# Side-chain variants of a minibinder against ATP synthase subunit delta

The target is ATP synthase subunit delta from Betaproteobacteria.

Target sequence: MAELITVARPYAEAVYSLATEQGKLDQWSDALSWLAAMVNNPDLAQVVTNPKHTAQEVEALMLDVLGSRGNDDVKRFIAALIENARLTLLPEIAAQFELLKAQSENIVDALVESAFALSDEQKAELTNTLSKKYGKAVRLDVRENADLIGGVRVSVGDDVIDASVRGKLQAMAASLKN

Starting binder sequence: PSKEELEFRKELFLKYVGPSIKKIKGFKENARDAYLELTGSLEGFEEKANLLLNDPEGFYDDMVRKVYQ

The two are predicted to dock like this:
């Protein structure tokens, strides 16, 4: 259902952003898996989606089933879904969260040698530039190397991208010896 | 390297060499030492160093032309 996917996306992205900020991706993954299972289970769904139950009763039931997985942030998330009558989105929210989590686990490490110390802004800009090139999240390890004279040399796996003054002088020297 | 790879390297070069090189004390000294080590001579060094300082894009394009075409 295209509409289900579209409506679920803001919820999945919000939870993913929060989980990333907290460093709790695995914990949120587990909680969402259980919440989705409650909605998918016919017996539990009859209770959870039943209009005879108050929002407080449904929230209490879901938190009881979650147990220790139901921290304050999970409670607030459940409350928001109940208030907006969006509990039926939980399976799709969980699925989209797992896609986002899997993408973040495709992180490439980049060794950046820089002739000069990079500011936090320069590091952030370089991270964004490299992420665009590789289509993945990039984690920088920045090291100073004055031998470069100026610029940067970036190593990502087997790729070496030399954007340094020394690199250009080396290339010129090599071409002259041919 | 592909034309697309050369343009990406140019973007990085201009971002991380061009704006900062004018603020660097000792740049010419370090560049002179490297140039001598790599080429065995200081012939042409001042011209290339001044080009880099005044026109980093021109320096990069000149290097690409001399190395790859």

All structures and outcomes below are computed predictions rather than measurements, and real binding may differ.

## Binder helices 1 and 2 along target residues 161–173

The first edit, L38→H in binder helix 2, leaves predicted binding essentially unchanged. Leucine rests against target L169 and Q170, whereas histidine keeps Q170 and exchanges L169 for A173. Elsewhere, binder F8 loses contact with target L130. The exchange appears roughly even, and the starting design remains the incumbent, the best design so far and the basis for the next variant.

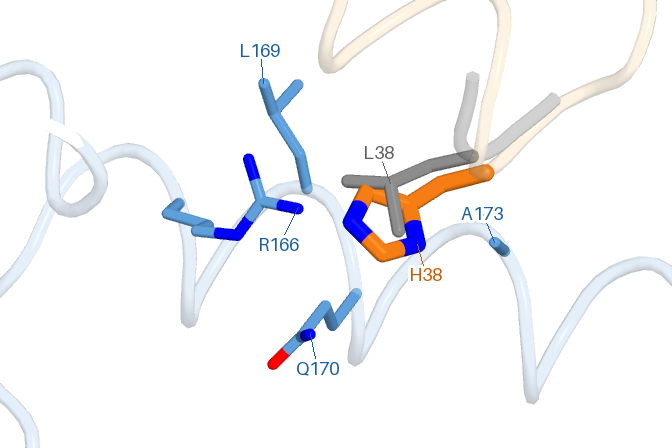
L38→H near target R166, L169, Q170 and A173, with the old side chain in gray, the new one in orange and target residues in blue. Here and below, any dashes link polar atoms that lie close in one sampled model; some don't hold up in repeat predictions, and the text doesn't count them.

R9→E, in helix 1, is strongly favored by the calculation. Arginine contacts only target I161, while glutamate lies along I161, D162 and A163 of a target strand and forms a salt bridge with K168. Reversing the charge probably helps by placing a carboxylate near that lysine instead of a second positive group. The gain comes despite the loss of the salt bridge from binder E5 to target K133, and of packing by binder L12 and F13 against target A163 and V165, respectively. E9 is carried forward.

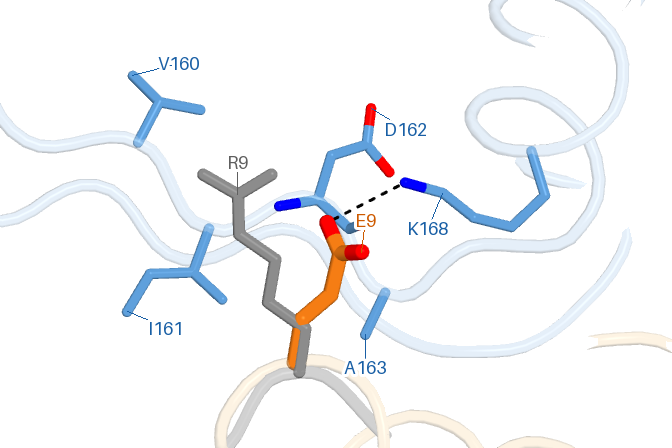
R9→E beside target I161, D162, A163 and K168.

With A34→N in helix 2, the variant ranks worse than the incumbent. Alanine only grazes target I149 and R166. Asparagine reaches I149 and hydrogen-bonds to R166, but the salt bridge between binder E37 and R166 disappears. A neutral hydrogen bond may be poor compensation for that charge pair, and A34 stays.

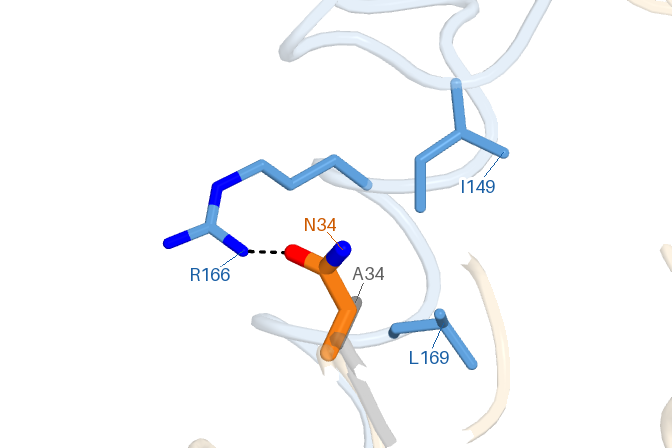
A34→N with target I149, R166 and L169.

## Binder helix 1 and the following loop

I24→K, in the loop after helix 1, makes no appreciable difference to the ranking. Both side chains lie against target F116, and the variant adds contacts from binder F13 to target V165 and from binder S20 to F116. The methylene groups of lysine can plausibly stand in for isoleucine beside the aromatic ring. The edit is not kept.

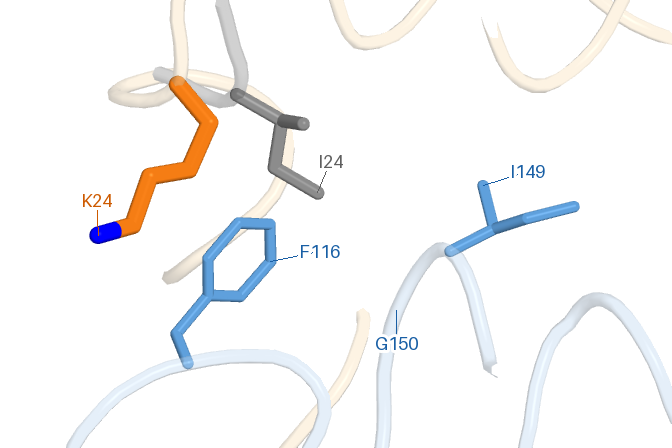
I24→K near target F116, I149 and G150.

Predicted binding is about the same after Y16→F in helix 1. Tyrosine sits among target L118, Q122, L126, G151 and V152 and forms a hydrogen bond to the Q122 backbone. Phenylalanine gives up that bond and the G151 contact but preserves the other packing, suggesting that the hydroxyl contributes little. The incumbent retains Y16.

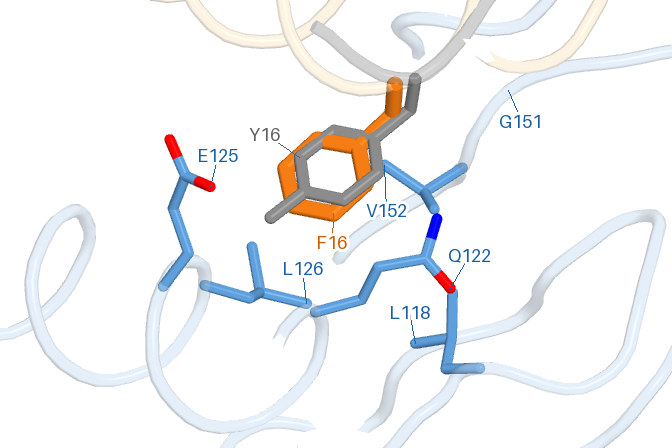
Y16→F among target L118, Q122, L126, G151 and V152.

The helix 1 edit E9→W ranks far lower. Tryptophan touches only target I161, giving up the contacts of glutamate with D162 and A163 and its salt bridge to K168. Both arginine and tryptophan thus fare much worse than glutamate, which points to a need for negative charge rather than bulk. E9 stays.

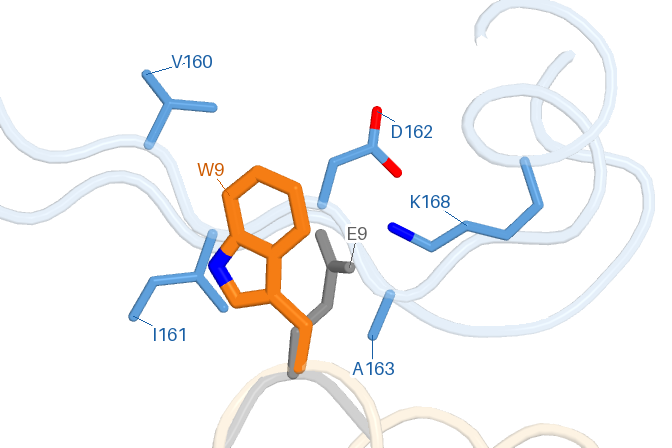
E9→W beside target I161, D162, A163 and K168.

Y16→S reduces predicted binding. Serine still meets target G151 and V152 and has a backbone hydrogen bond with Q122, but it no longer reaches L118 or L126. Binder E9 also loses its packing along target residues 161–163, although binder E11, L12 and F13 gain contacts with target T129, I161 and G151, respectively. Since phenylalanine is tolerated, the likely cost is the loss of the ring against the two leucines. The incumbent stands.

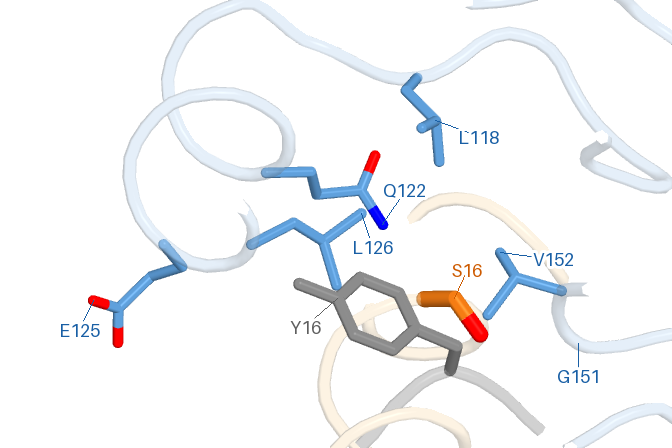
Y16→S among target L118, Q122, L126, G151 and V152.

## The central binder segment facing target F116, I149 and residues 165–173

K48→R, in helix 3, ranks level with the incumbent. Lysine and arginine both contact target M172, so one long, positively charged side chain replaces another without altering the pattern of contacts. The edit is not adopted.

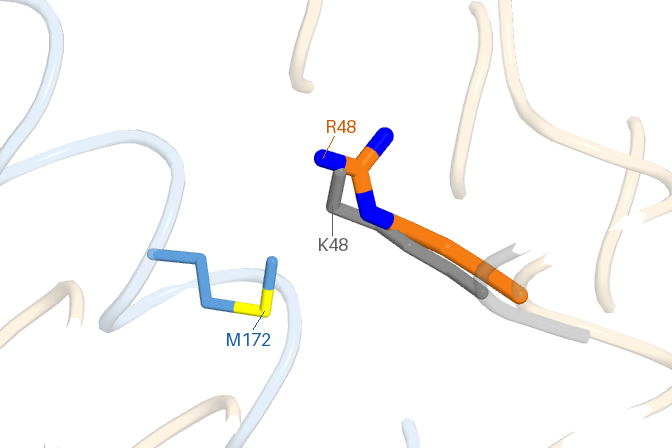
K48→R next to target M172.

F27→V, in helix 2, ranks far higher. Phenylalanine lies against target I149 and V165, while the smaller valine only brushes I149. New contacts form elsewhere, pairing binder F13, Y35 and F59 with target V165, M172 and L169, respectively. Meanwhile, binder Y16 loses target G151, and binder V67 loses target A171 and M172. The local contacts do not explain the gain, but removing a bulky ring may let the binder helices settle better against the target. This variant becomes the incumbent.

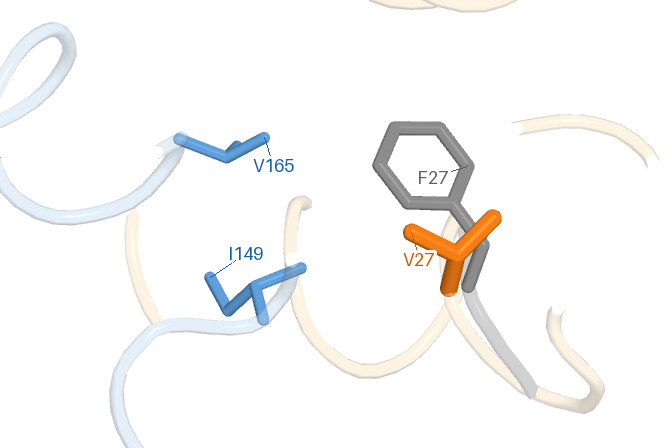
F27→V with target I149 and V165.

The calculation is indifferent to A31→L in helix 2. Alanine makes marginal contact with target I149 and L169, whereas leucine packs against L169, and binder F59 gains target V165. There appears to be room for the larger hydrophobic side chain but little reward for it, and A31 remains.

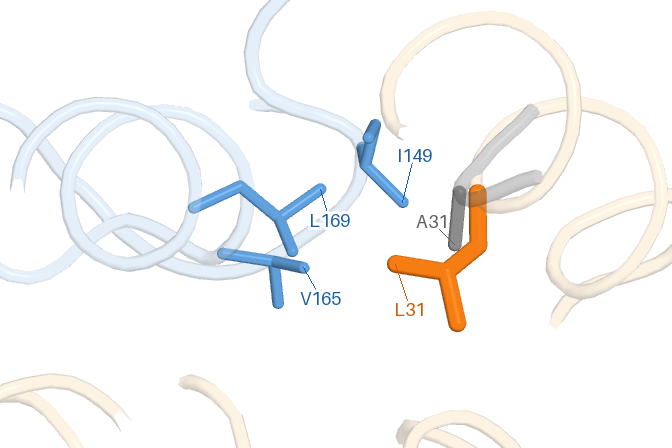
A31→L near target I149, V165 and L169.

The loop edit I24→V leaves the ranking about where it is. Valine is one carbon smaller than isoleucine and maintains the contact with target F116. Together with the lysine variant, this suggests a permissive position. I24 is retained.

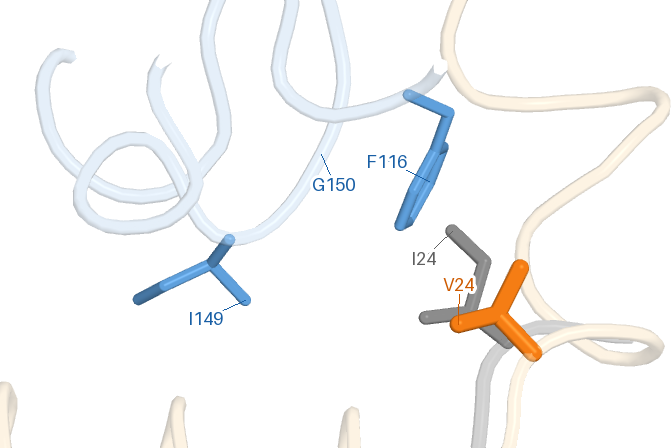
I24→V near target F116, I149 and G150.

Predicted binding is improved by K48→I in helix 3. The lysine contact with target M172 disappears, and isoleucine only skims L169. Further away, binder Y16 regains target G151, and binder P19 and S20 meet target F116, while binder F13, M63 and K66 lose target V165, L169 and S175, respectively. A compact nonpolar residue may suit this hydrophobic neighborhood better than lysine or arginine, though its sparse direct contact leaves the cause uncertain. I48 joins E9 and V27 in the incumbent.

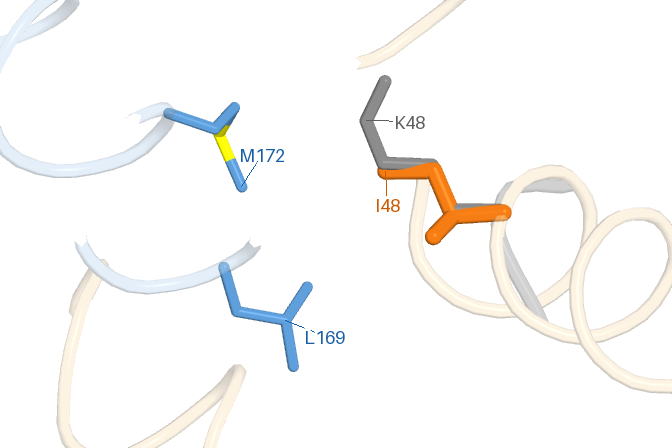
K48→I beside target L169 and M172.

A34→L, in helix 2, is neither favored nor disfavored. Leucine turns the glancing contacts of alanine with target I149, R166 and L169 into fuller packing, and target A173 changes its binder partner from T39 to L38. As with asparagine, the salt bridge from binder E37 to R166 is lost. Here the added hydrophobic contact may offset that loss. The incumbent keeps A34.

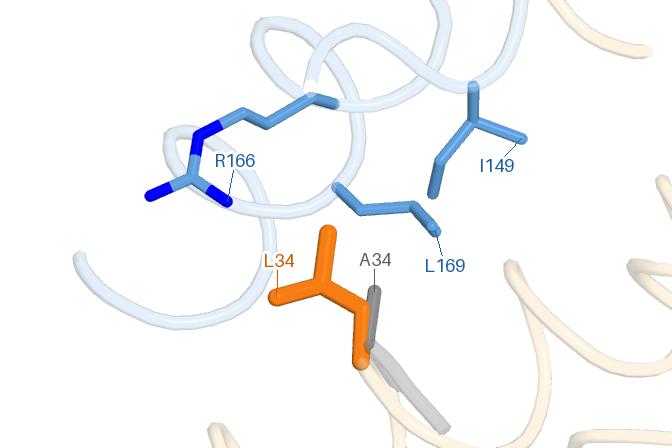
A34→L with target I149, R166 and L169.

## Binder helices 1 and 4

With K23→Q at the end of helix 1, predicted binding is effectively unchanged. Glutamine lies against target F116 as lysine does, so this contact does not seem to require a positive charge. K23 stays.

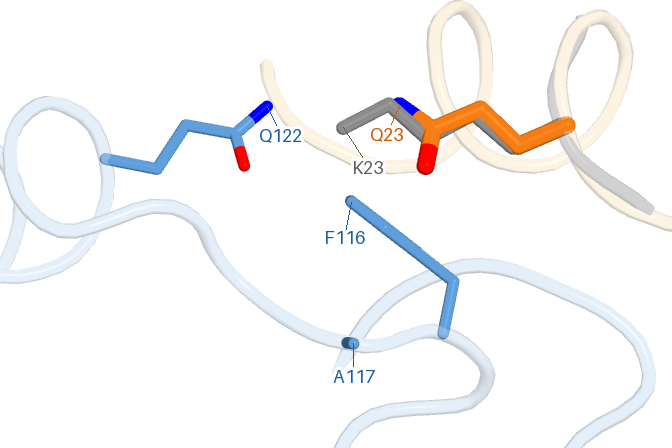
K23→Q near target F116, A117 and Q122.

Y16→H is disfavored by the calculation. Histidine retains target G151 and V152 but loses L118, L126 and the hydrogen bond to the Q122 backbone. Binder P19 and S20 also part from target F116, and S20 from G150, while binder F13 and V17 gain target V165 and G150, respectively. Like serine, the smaller and more polar ring misses both leucines, supporting the inference that this site prefers a large hydrophobic ring. Y16 is kept.

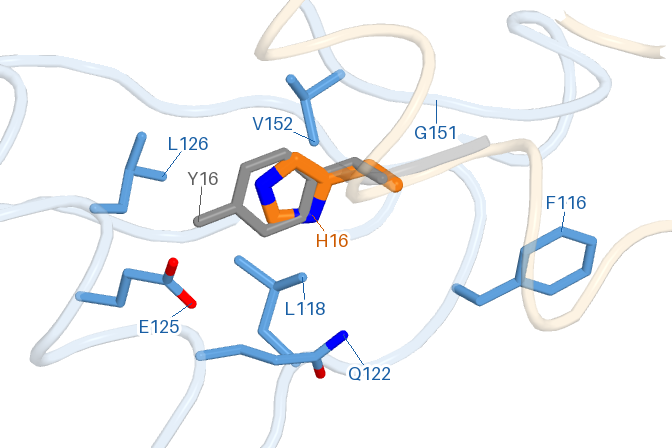
Y16→H among target F116, L118, Q122, L126, G151 and V152.

L12→A, also in helix 1, ranks far worse. Leucine makes only light contact with target L126, T129, V154, I161 and A163, and alanine retains just a slight touch on A163. Binder F8 loses target L130, binder E9 loses target I161, and binder Y16 loses its hydrogen bond to target Q122. Leucine may therefore fill space between the target helix and strands and steady its own neighbors, a larger role than its loose contacts suggest. The edit is discarded.

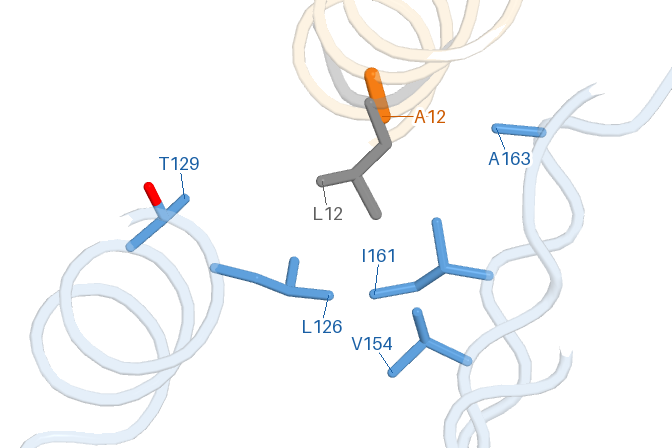
L12→A facing target L126, T129, V154, I161 and A163.

V67→M, in helix 4, ranks on a par with the incumbent. Valine contacts target A171 and M172, while methionine touches only A171. The longer side chain brings no evident advantage near the binder's C-terminus, and V67 remains.

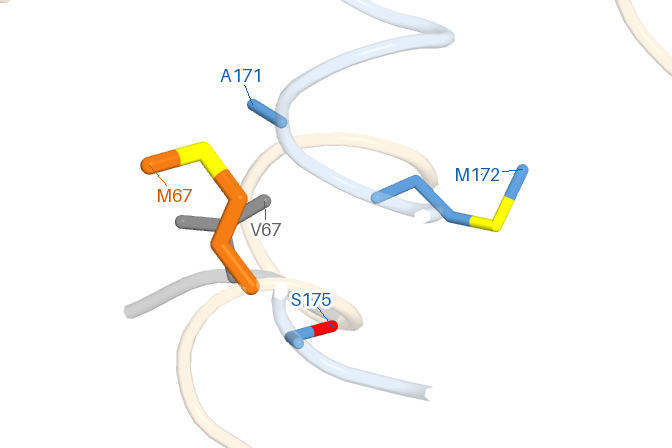
V67→M beside target A171, M172 and S175.

## The whole interface

The best design overall carries R9→E/F27→V/K48→I. It ranks far better than the start, and its interface is predicted with confidence.

Final binder sequence: PSKEELEFEKELFLKYVGPSIKKIKGVKENARDAYLELTGSLEGFEEIANLLLNDPEGFYDDMVRKVYQ

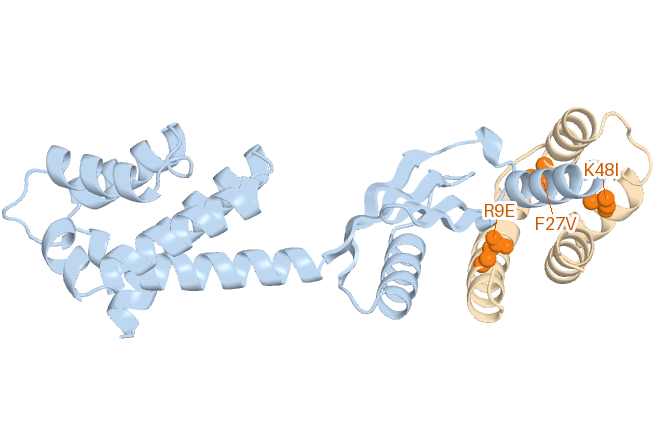
The final complex, with the target in pale blue, the binder in pale orange and the side chains from R9→E/F27→V/K48→I as orange spheres.

The predictions favor a binder whose helix 1 presents an acidic residue at position 9 to target K168, a leucine-sized hydrophobic residue at 12, and tyrosine or phenylalanine at 16 against target L118 and L126. Binder F8 and F13 add packing and K15 pairs with target E125, although none of these is varied. Beyond this helix, the calculation prefers valine to phenylalanine at binder position 27 and isoleucine to a basic residue at 48. Alanine suffices at 34, where it leaves binder E37 paired with target R166.

Binder positions 23, 24, 31, 38 and 67 tolerate the substitutions tried without gaining from them. The choices to avoid, according to the predictions, are arginine or tryptophan at 9, truncation to alanine at 12, smaller polar residues at 16 and asparagine at 34.